Binding a putative 3-methyladenine DNA glycosylase with a helical minibinder

The site on this putative 3-methyladenine DNA glycosylase from Actinomycetota poses a mixed chemical problem. Arginines lie among tyrosines, aliphatic side chains and exposed loop backbone, and a binder must compensate for the water it strips from each polar group. The structures and outcomes described here are predictions from a structural model, plausible but never measured.

Target sequence: MPPTVNAWAEGDPLEVAPRLLGAVLTHGGVSVRLTEVEAYAGPDDPGSHAFRGRTPRNEVMFGPPGRLYVYFVYGMHHCANLVTGPEGEPGAVLLRAGEVVGGLDTARVRRPGSTDRDLARGPARLCRALGIDLAANATAPDLTAGEPPREVSTGPRVGLRHAAERPWRFWSTGDPTVSTYRPAAPRRPAGR

Starting binder, 64 residues in three helices: MTEKEIIEKAEKYIERAKEGEDFDSMMLSLLIEIYEDYKAGNRSKKNINELEEKVKKFDAKYGE

Folding the sequences together gives this model.
């Protein structure tokens, strides 16, 4: 049997996150090879839902590793995270983007008008392509090993440039399914 | 808001994020996804209305 996602998720979210690149998530008749993820380190991380502690919304983050933390945002969208361990510590990895590698017809129905490249190219797009909603919250996903990328890139998480010393977004270098966000190049503070 | 105003505001928030301003990560990710659908040709009333709603949420939380 392939190793369970629980074994992969036990540990520091910063070590778990890059290992997820290339892994295949299957849900609702669609399979997505992950190409972009972000790590969230829990109570020390101002970008994490757990920065100010446990709430009813984020309780899953404190539970067993290897479960999805799915939440509903801004009207009609879902985002999915893989909870990392150990249990009681609220580390998580946001699933940001991937390539649909199975169930393309189903994914196209869920994301009408999208190109195949863009079907799962962003965290809400990824959930929509896979059909992930709140019913998947706290469940163990069908996540299996895949071919790791030849090269992994790192950088600041989307929307968190102030915490730029935390290069906790990881993506498969050069993969066209990585989301479109690119931060501006750092400006030189002096010397023109 | 007119469609032009909606698009200009969305672009402005995305540029502010690229310049280093911190935003709620999922608010920004959704704004980008919906804006990119618009740029790729989805000019439906539904998509423009959703983009307007996200811009209004940004204005309420981060507007000047």
């Amino acid at each position: 049997m392939p190793p369970t996602v629980n074994a992969w998720a036990e540990g520091d979210p910063l070590e778990v996150a890059p290992r997820l690149l290339g892994a295949v998530l299957t849900h609702g008749g669609v399979s997505v090879r992950l190409t972009e993820v972000e790590a969230y380190a829990g109570p020390d991380d101002p970008g994490s839902h757990a920065f100010r502690g446990r709430t009813p919304r984020n309780e899953v983050m404190f539970g067993p590793p290897g479960r999805l933390y799915v939440y509903f945002v801004y009207g009609m969208h879902h985002c999915a995270n893989l909870v990392t361990g150990p249990e009681g510590e609220p580390g998580a990895v946001l699933l940001r983007a991937g390539e649909v590698v199975g169930g393309l017809d189903t994914a196209r129905v869920r994301r009408p008008g999208s190109t195949d490249r863009d079907l799962a190219r962003g965290p809400a797009r990824l959930c929509r392509a896979l059909g992930i909603d709140l019913a998947a919250n706290a469940t163990a996903p069908d996540l299996t090993a895949g071919e790791p990328p030849r090269e992994v890139s790192t950088g600041p998480r989307v929307g968190l440039r102030h915490a730029a010393e935390r290069p906790w977004r990881f993506w498969s270098t050069g993969d066209p399914t990585v989301s479109t966000y690119r931060p501006a190049a750092p400006r030189r503070p002096a010397g023109r | 808001m007119t469609e032009k105003e909606i698009i200009e505001k969305a672009e402005k928030y995305i540029e502010r994020a690229k310049e280093g301003e911190d935003f709620d990560s999922m608010m920004l990710s959704l704004l980008i996804e919906i804006y990119e659908d618009y740029k790729a040709g989805n000019r439906s009333k539904k998509n423009i209305n959703e983009l307007e709603e996200k811009v209004k949420k940004f204005d309420a939380k981060y507007g000047e």

Each variant makes one substitution in the incumbent, the best design so far.

1. Asp24 to Trp alters the binder loop before helix 2, where the aspartate hydrogen-bonds to target Tyr74. Swapping in tryptophan is predicted to leave a weaker binder. No reliable bound arrangement emerges; the bulky indole probably cannot replace the small hydrogen-bond acceptor.

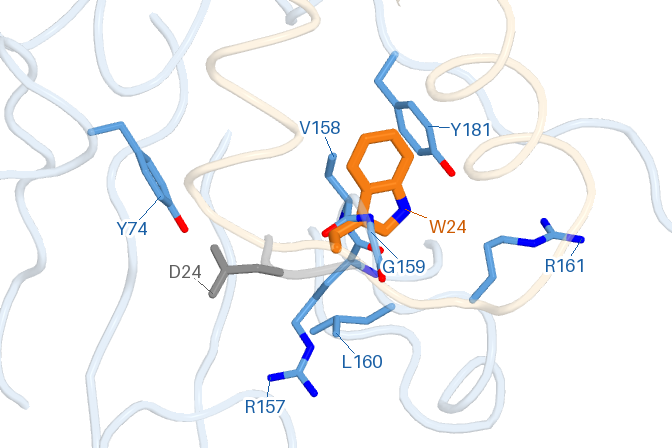
Asp24 to Trp on the incumbent's pose, with the old side chain gray, the new one orange, and target residues including Tyr74 and Arg161 blue. The close-ups each come from a single predicted structure, whose polar contacts are dashed; the text follows the consensus of the predictions, so the two can differ.

2. Asp37 to Arg replaces a helix 2 carboxylate that forms salt bridges with target Arg111 and Arg125. Computed affinity falls relative to the incumbent. The new contacts are uncertain, but reversing the charge likely turns attraction into repulsion.

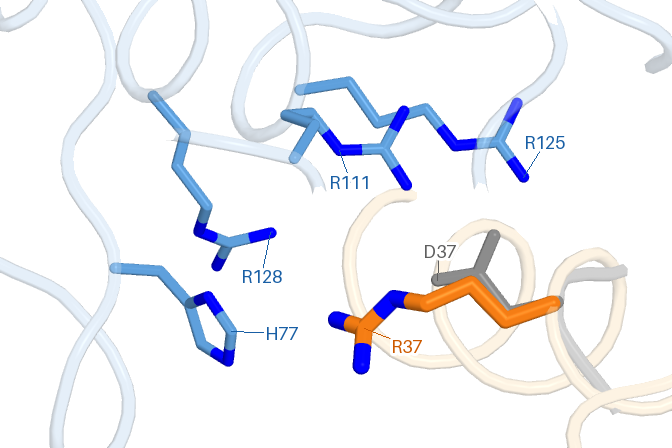
Asp37 to Arg, overlaid near target Arg111 and Arg125.

3. Met27 to Gln changes a helix 2 side chain that rests against target Tyr74. The variant is modelled as a compromised binder. Its placement is unresolved, though a polar amide plausibly suits the aromatic ring less well than a thioether does.

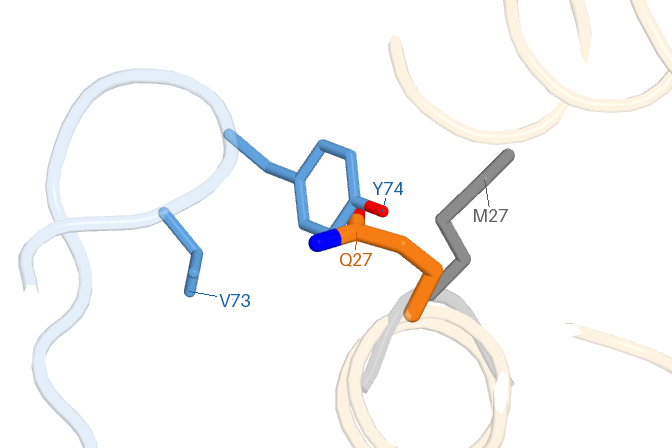
Met27 to Gln, overlaid near target Val73 and Tyr74.

4. Ile34 to Lys affects a helix 2 residue that only grazes target His77. The exchange is expected to weaken binding. Without a dependable pose, so slight a contact explains little; the charge may disturb the binder's own packing.

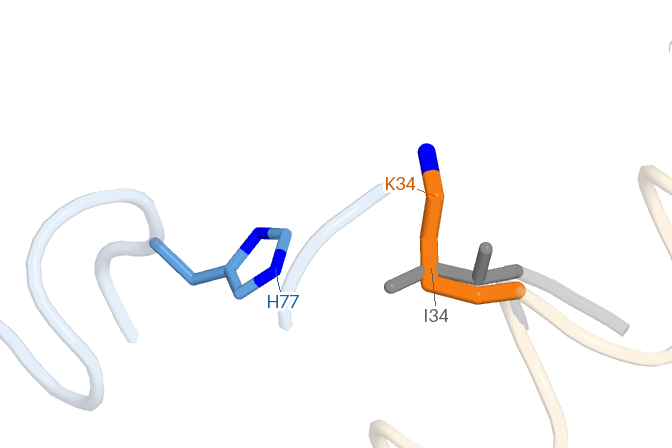
Ile34 to Lys beside target His77.

5. Glu33 to Gln modifies a helix 2 residue that lies against target Gly122, Ala124 and Arg125 and hydrogen-bonds to the backbone of Ala124 and Arg125. Predicted affinity drops. The complex is poorly defined, but the backbone NH groups at the start of this target helix probably prefer a carboxylate to a neutral amide.

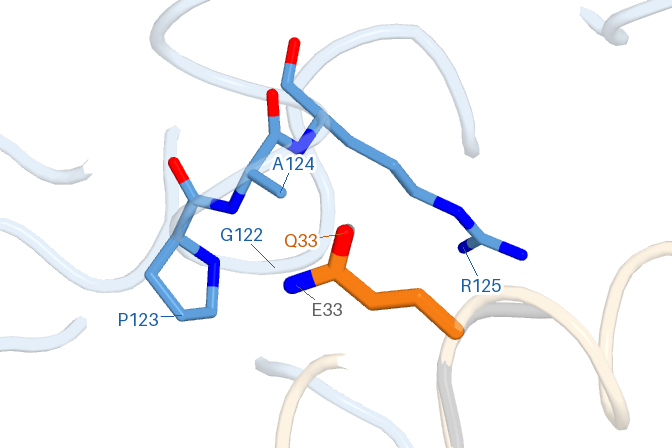
Glu33 to Gln, overlaid near target Gly122 through Arg125.

6. Met26 to Glu replaces a helix 2 side chain nestled among target Tyr71, Cys79 and Pro123. In the prediction, the variant behaves as a poorer binder. It finds no convincing position, perhaps because burying a carboxylate in this largely nonpolar pocket is costly.

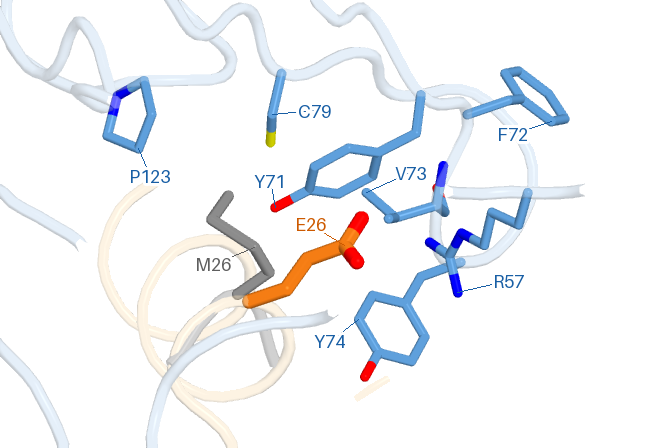
Met26 to Glu, overlaid near target Tyr71, Cys79 and Pro123.

7. Ile32 to Ala shortens a helix 2 side chain that leans on target Tyr181. Alanine is predicted to leave a weaker binder. The new geometry is unclear, but a methyl group presumably covers too little of the ring.

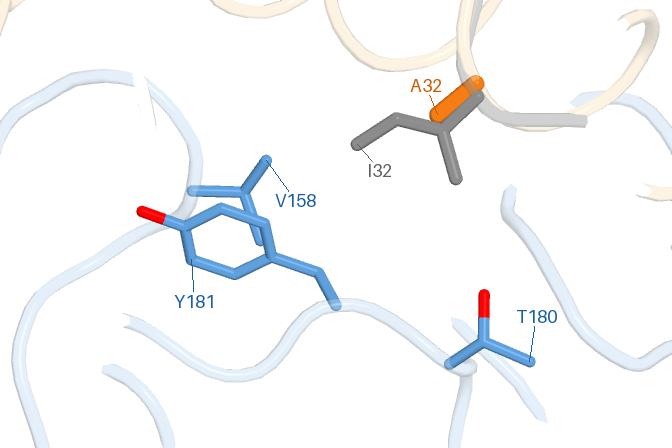
Ile32 to Ala, overlaid near target Thr180 and Tyr181.

8. Ser29 to Ala changes a helix 2 residue that hydrogen-bonds to target Arg96 and touches Pro123. Modelled affinity declines. No trustworthy pose results; removing the hydroxyl may leave the arginine covered but short of a partner.

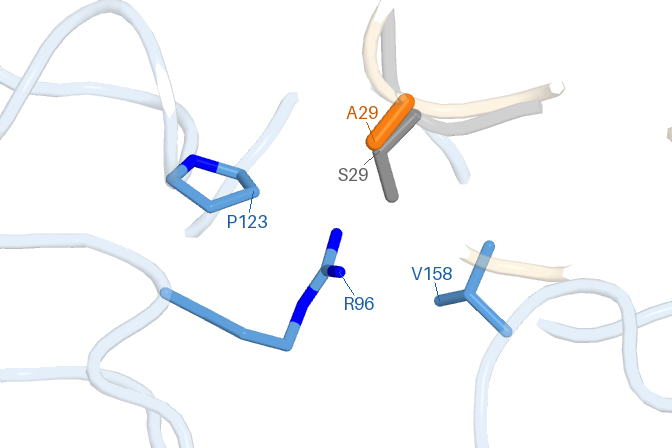
Ser29 to Ala beside target Arg96 and Pro123.

9. Asp22 to Glu lengthens a binder loop residue that contacts target Leu160 and His162 and hydrogen-bonds to the backbone of Arg161 and His162. The variant is modelled as an improved binder and becomes the incumbent. Glutamate keeps the packing and the His162 bond, while the Arg161 bond disappears, as does the one between binder Ser25 and target Tyr40. These contacts do not explain the gain, although the longer reach may ease strain in the loop.

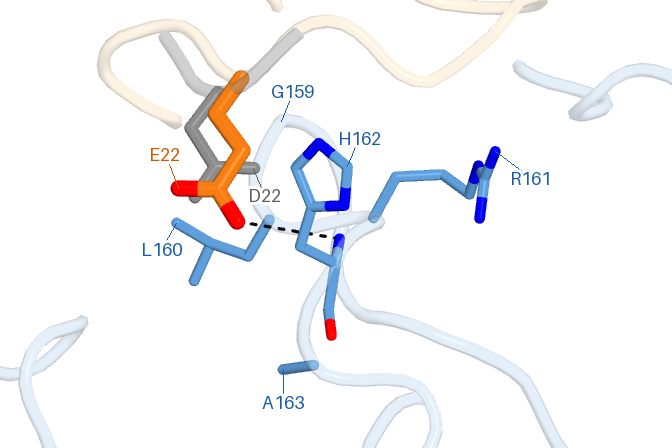
Asp22 to Glu beside target Leu160, Arg161 and His162.

10. Gly20 to Asp adds a side chain where the binder loop brushes target Arg161 and His162. Swapping in aspartate is predicted to leave a much weaker binder. Its contacts cannot be assigned; the loop may need a backbone conformation, or a close approach, that glycine permits.

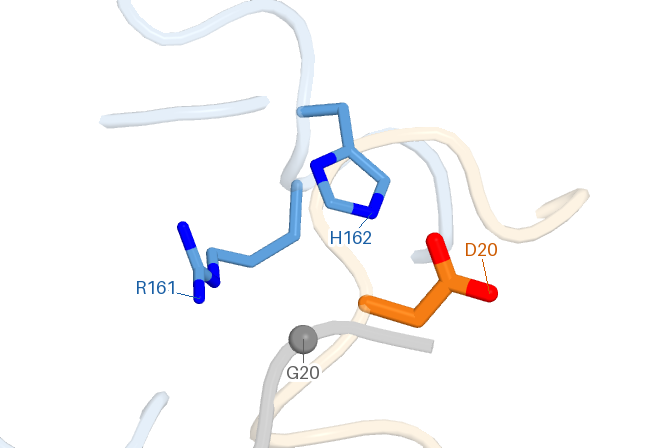
Gly20 to Asp, overlaid near target Arg161 and His162.

11. Leu28 to Phe enlarges a helix 2 side chain that meets target Val158. Computed affinity falls sharply. The binding mode is uncertain, and the rigid ring may not fit where the branched leucine does.

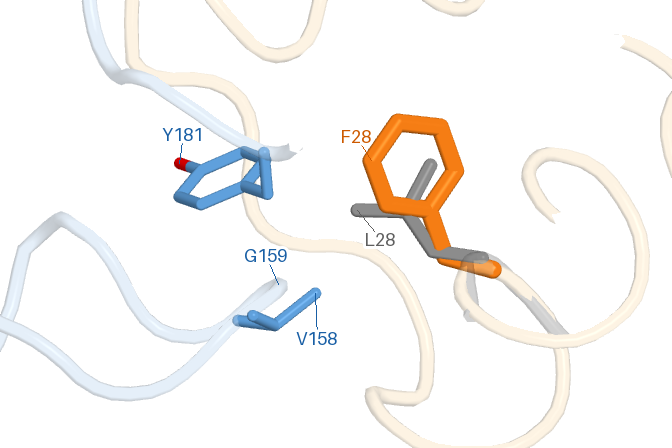
Leu28 to Phe, overlaid near target Val158 and Tyr181.

12. Glu33 to Ser returns to the glutamate bonded to the backbone of target Ala124 and Arg125. The variant is modelled as a severely compromised binder. No clear pose emerges; serine is uncharged and probably too short to make those bonds.

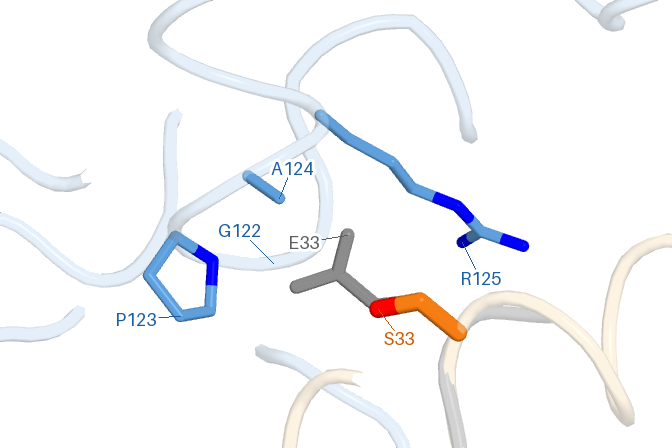
Glu33 to Ser, overlaid near target Ala124 and Arg125.

13. Met27 to Phe puts a ring where methionine contacts target Tyr74. The exchange is expected to leave a far weaker binder. The complex is unresolved, but since glutamine also loses here, the position seems to need flexibility as well as nonpolar character.

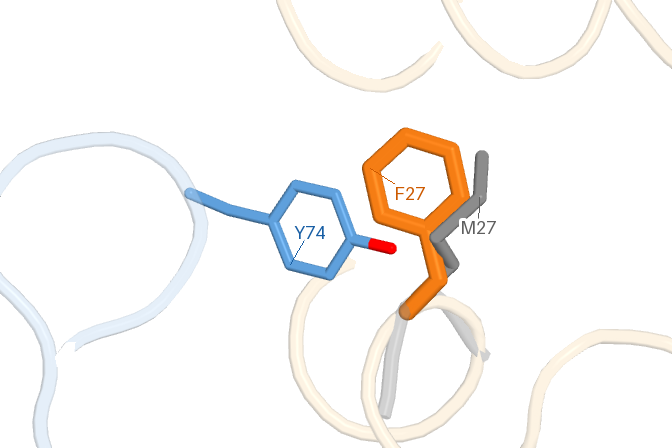
Met27 to Phe, overlaid near target Tyr74.

14. Glu33 to Asp removes a methylene from the acid that engages the backbone of target Ala124 and Arg125. Predicted affinity drops steeply. With no reliable geometry to inspect, the likely lesson is that the charge must also reach its partners.

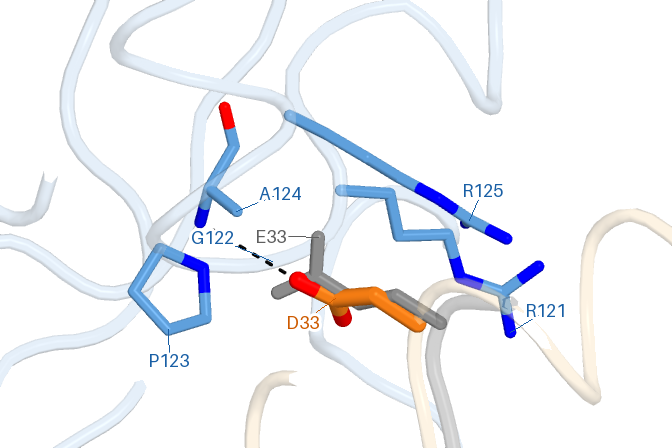
Glu33 to Asp beside target Arg121 through Arg125.

15. Glu33 to Ile places a hydrocarbon where glutamate both packs and hydrogen-bonds at target Ala124 and Arg125. In the prediction, the variant behaves as a much poorer binder. Its position is undetermined, but isoleucine's side chain accepts no hydrogen bonds, and packing alone apparently does not suffice.

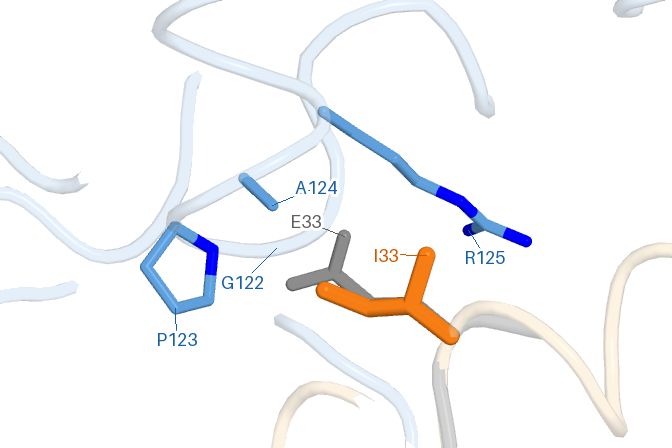
Glu33 to Ile, overlaid near target Gly122 through Arg125.

16. Asp37 to Phe replaces the salt-bridge partner of target Arg111 and Arg125. Phenylalanine is predicted to weaken binding greatly. No credible complex is obtained. Together with the arginine variant, this suggests that the negative charge itself matters.

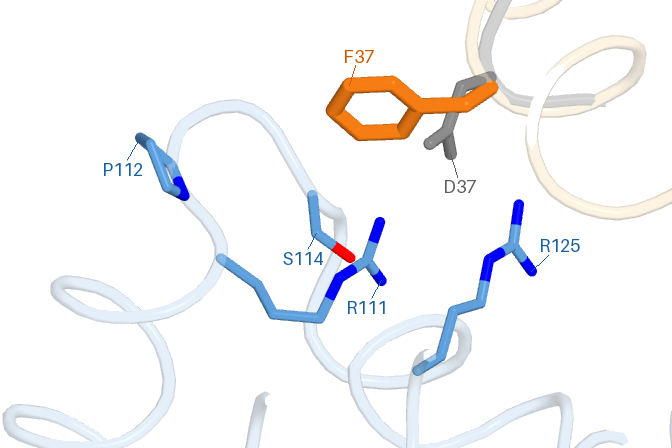
Asp37 to Phe, overlaid near target Arg111 and Arg125.

17. Ile34 to Leu moves the branch point of the side chain that skims target His77. Computed affinity rises, and Leu34 joins Glu22 in the incumbent. Leucine makes no persistent target contact, so the interface offers no explanation. It may stabilize helix 2, since it favors helices more than isoleucine does while remaining nonpolar, unlike lysine.

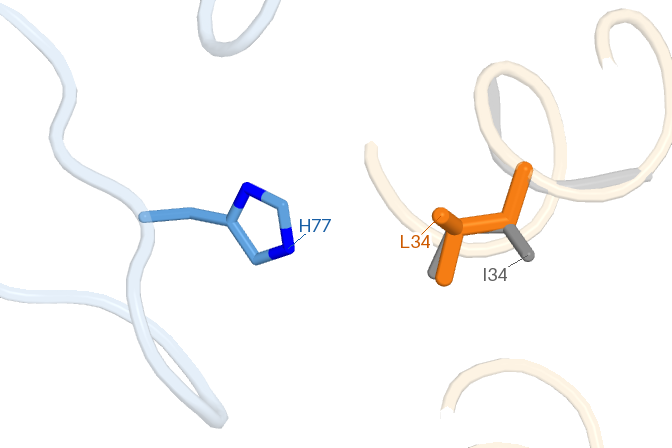
Ile34 to Leu beside target His77.

18. Lys54 to Ile changes a helix 3 residue that lies against target Tyr74. The variant is modelled as a greatly improved binder and becomes the incumbent. Isoleucine contacts both Tyr74 and Met76 of the target. Elsewhere, binder Glu53 now meets target Met76, binder Met26 reaches target Leu94, and binder Leu28 touches target Tyr181. A hydrocarbon probably suits this nonpolar patch better than a charged lysine, letting the whole binder settle more closely.

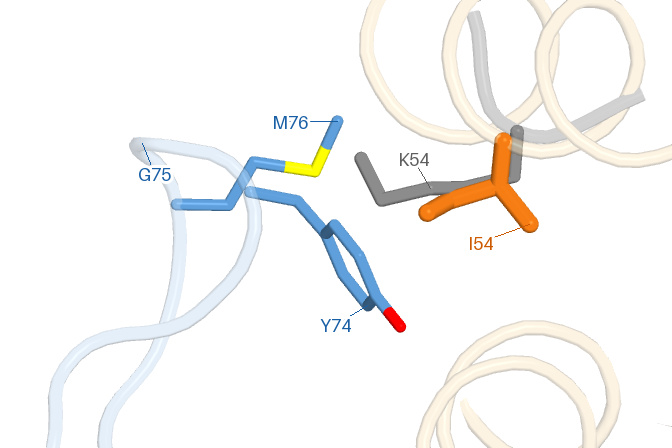
Lys54 to Ile beside target Tyr74, Gly75 and Met76.

The best design overall carries Asp22 to Glu, Ile34 to Leu and Lys54 to Ile. It is predicted to bind far better than the starting design, with a confidently modelled interface.

Final sequence: MTEKEIIEKAEKYIERAKEGEEFDSMMLSLLIELYEDYKAGNRSKKNINELEEIVKKFDAKYGE

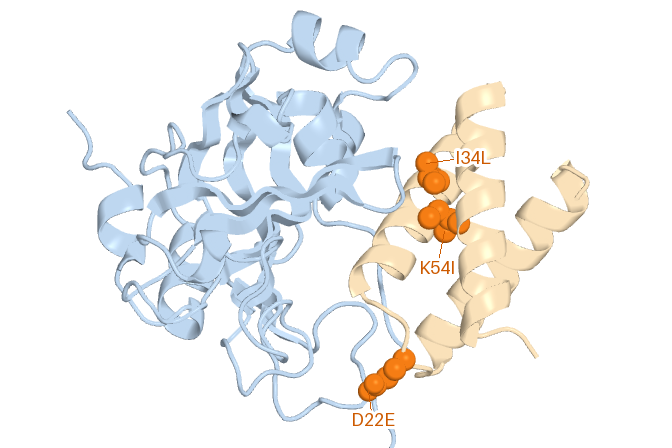
The final complex, with the target pale blue, the binder pale orange and the substituted side chains as orange spheres.

The predictions favor an interface carried by binder helix 2, with precisely placed polar groups. Position 33 calls for glutamate, whose charge and length suit the backbone of target Ala124 and Arg125; glutamine, serine, aspartate and isoleucine all fare worse. Binder Asp37 supplies a negative charge for target Arg111 and Arg125, Ser29 a hydroxyl for target Arg96, and the loop residue Asp24 a compact partner for target Tyr74.

The favored nonpolar contacts depend on shape: methionine at 26 in the pocket by target Cys79 and Pro123, methionine at 27 against target Tyr74, and leucine at 28 and isoleucine at 32 around target Tyr181. On helix 3, isoleucine at 54 covers target Tyr74 and Met76. Glycine at 20, glutamate at 22 and leucine at 34 are also preferred, possibly for conformational reasons. The predictions argue against removing the acids at 33 and 37, placing polar side chains at 26, 27 or 34, trimming 29 or 32 to alanine, and introducing aromatic bulk at 24, 27, 28 or 37.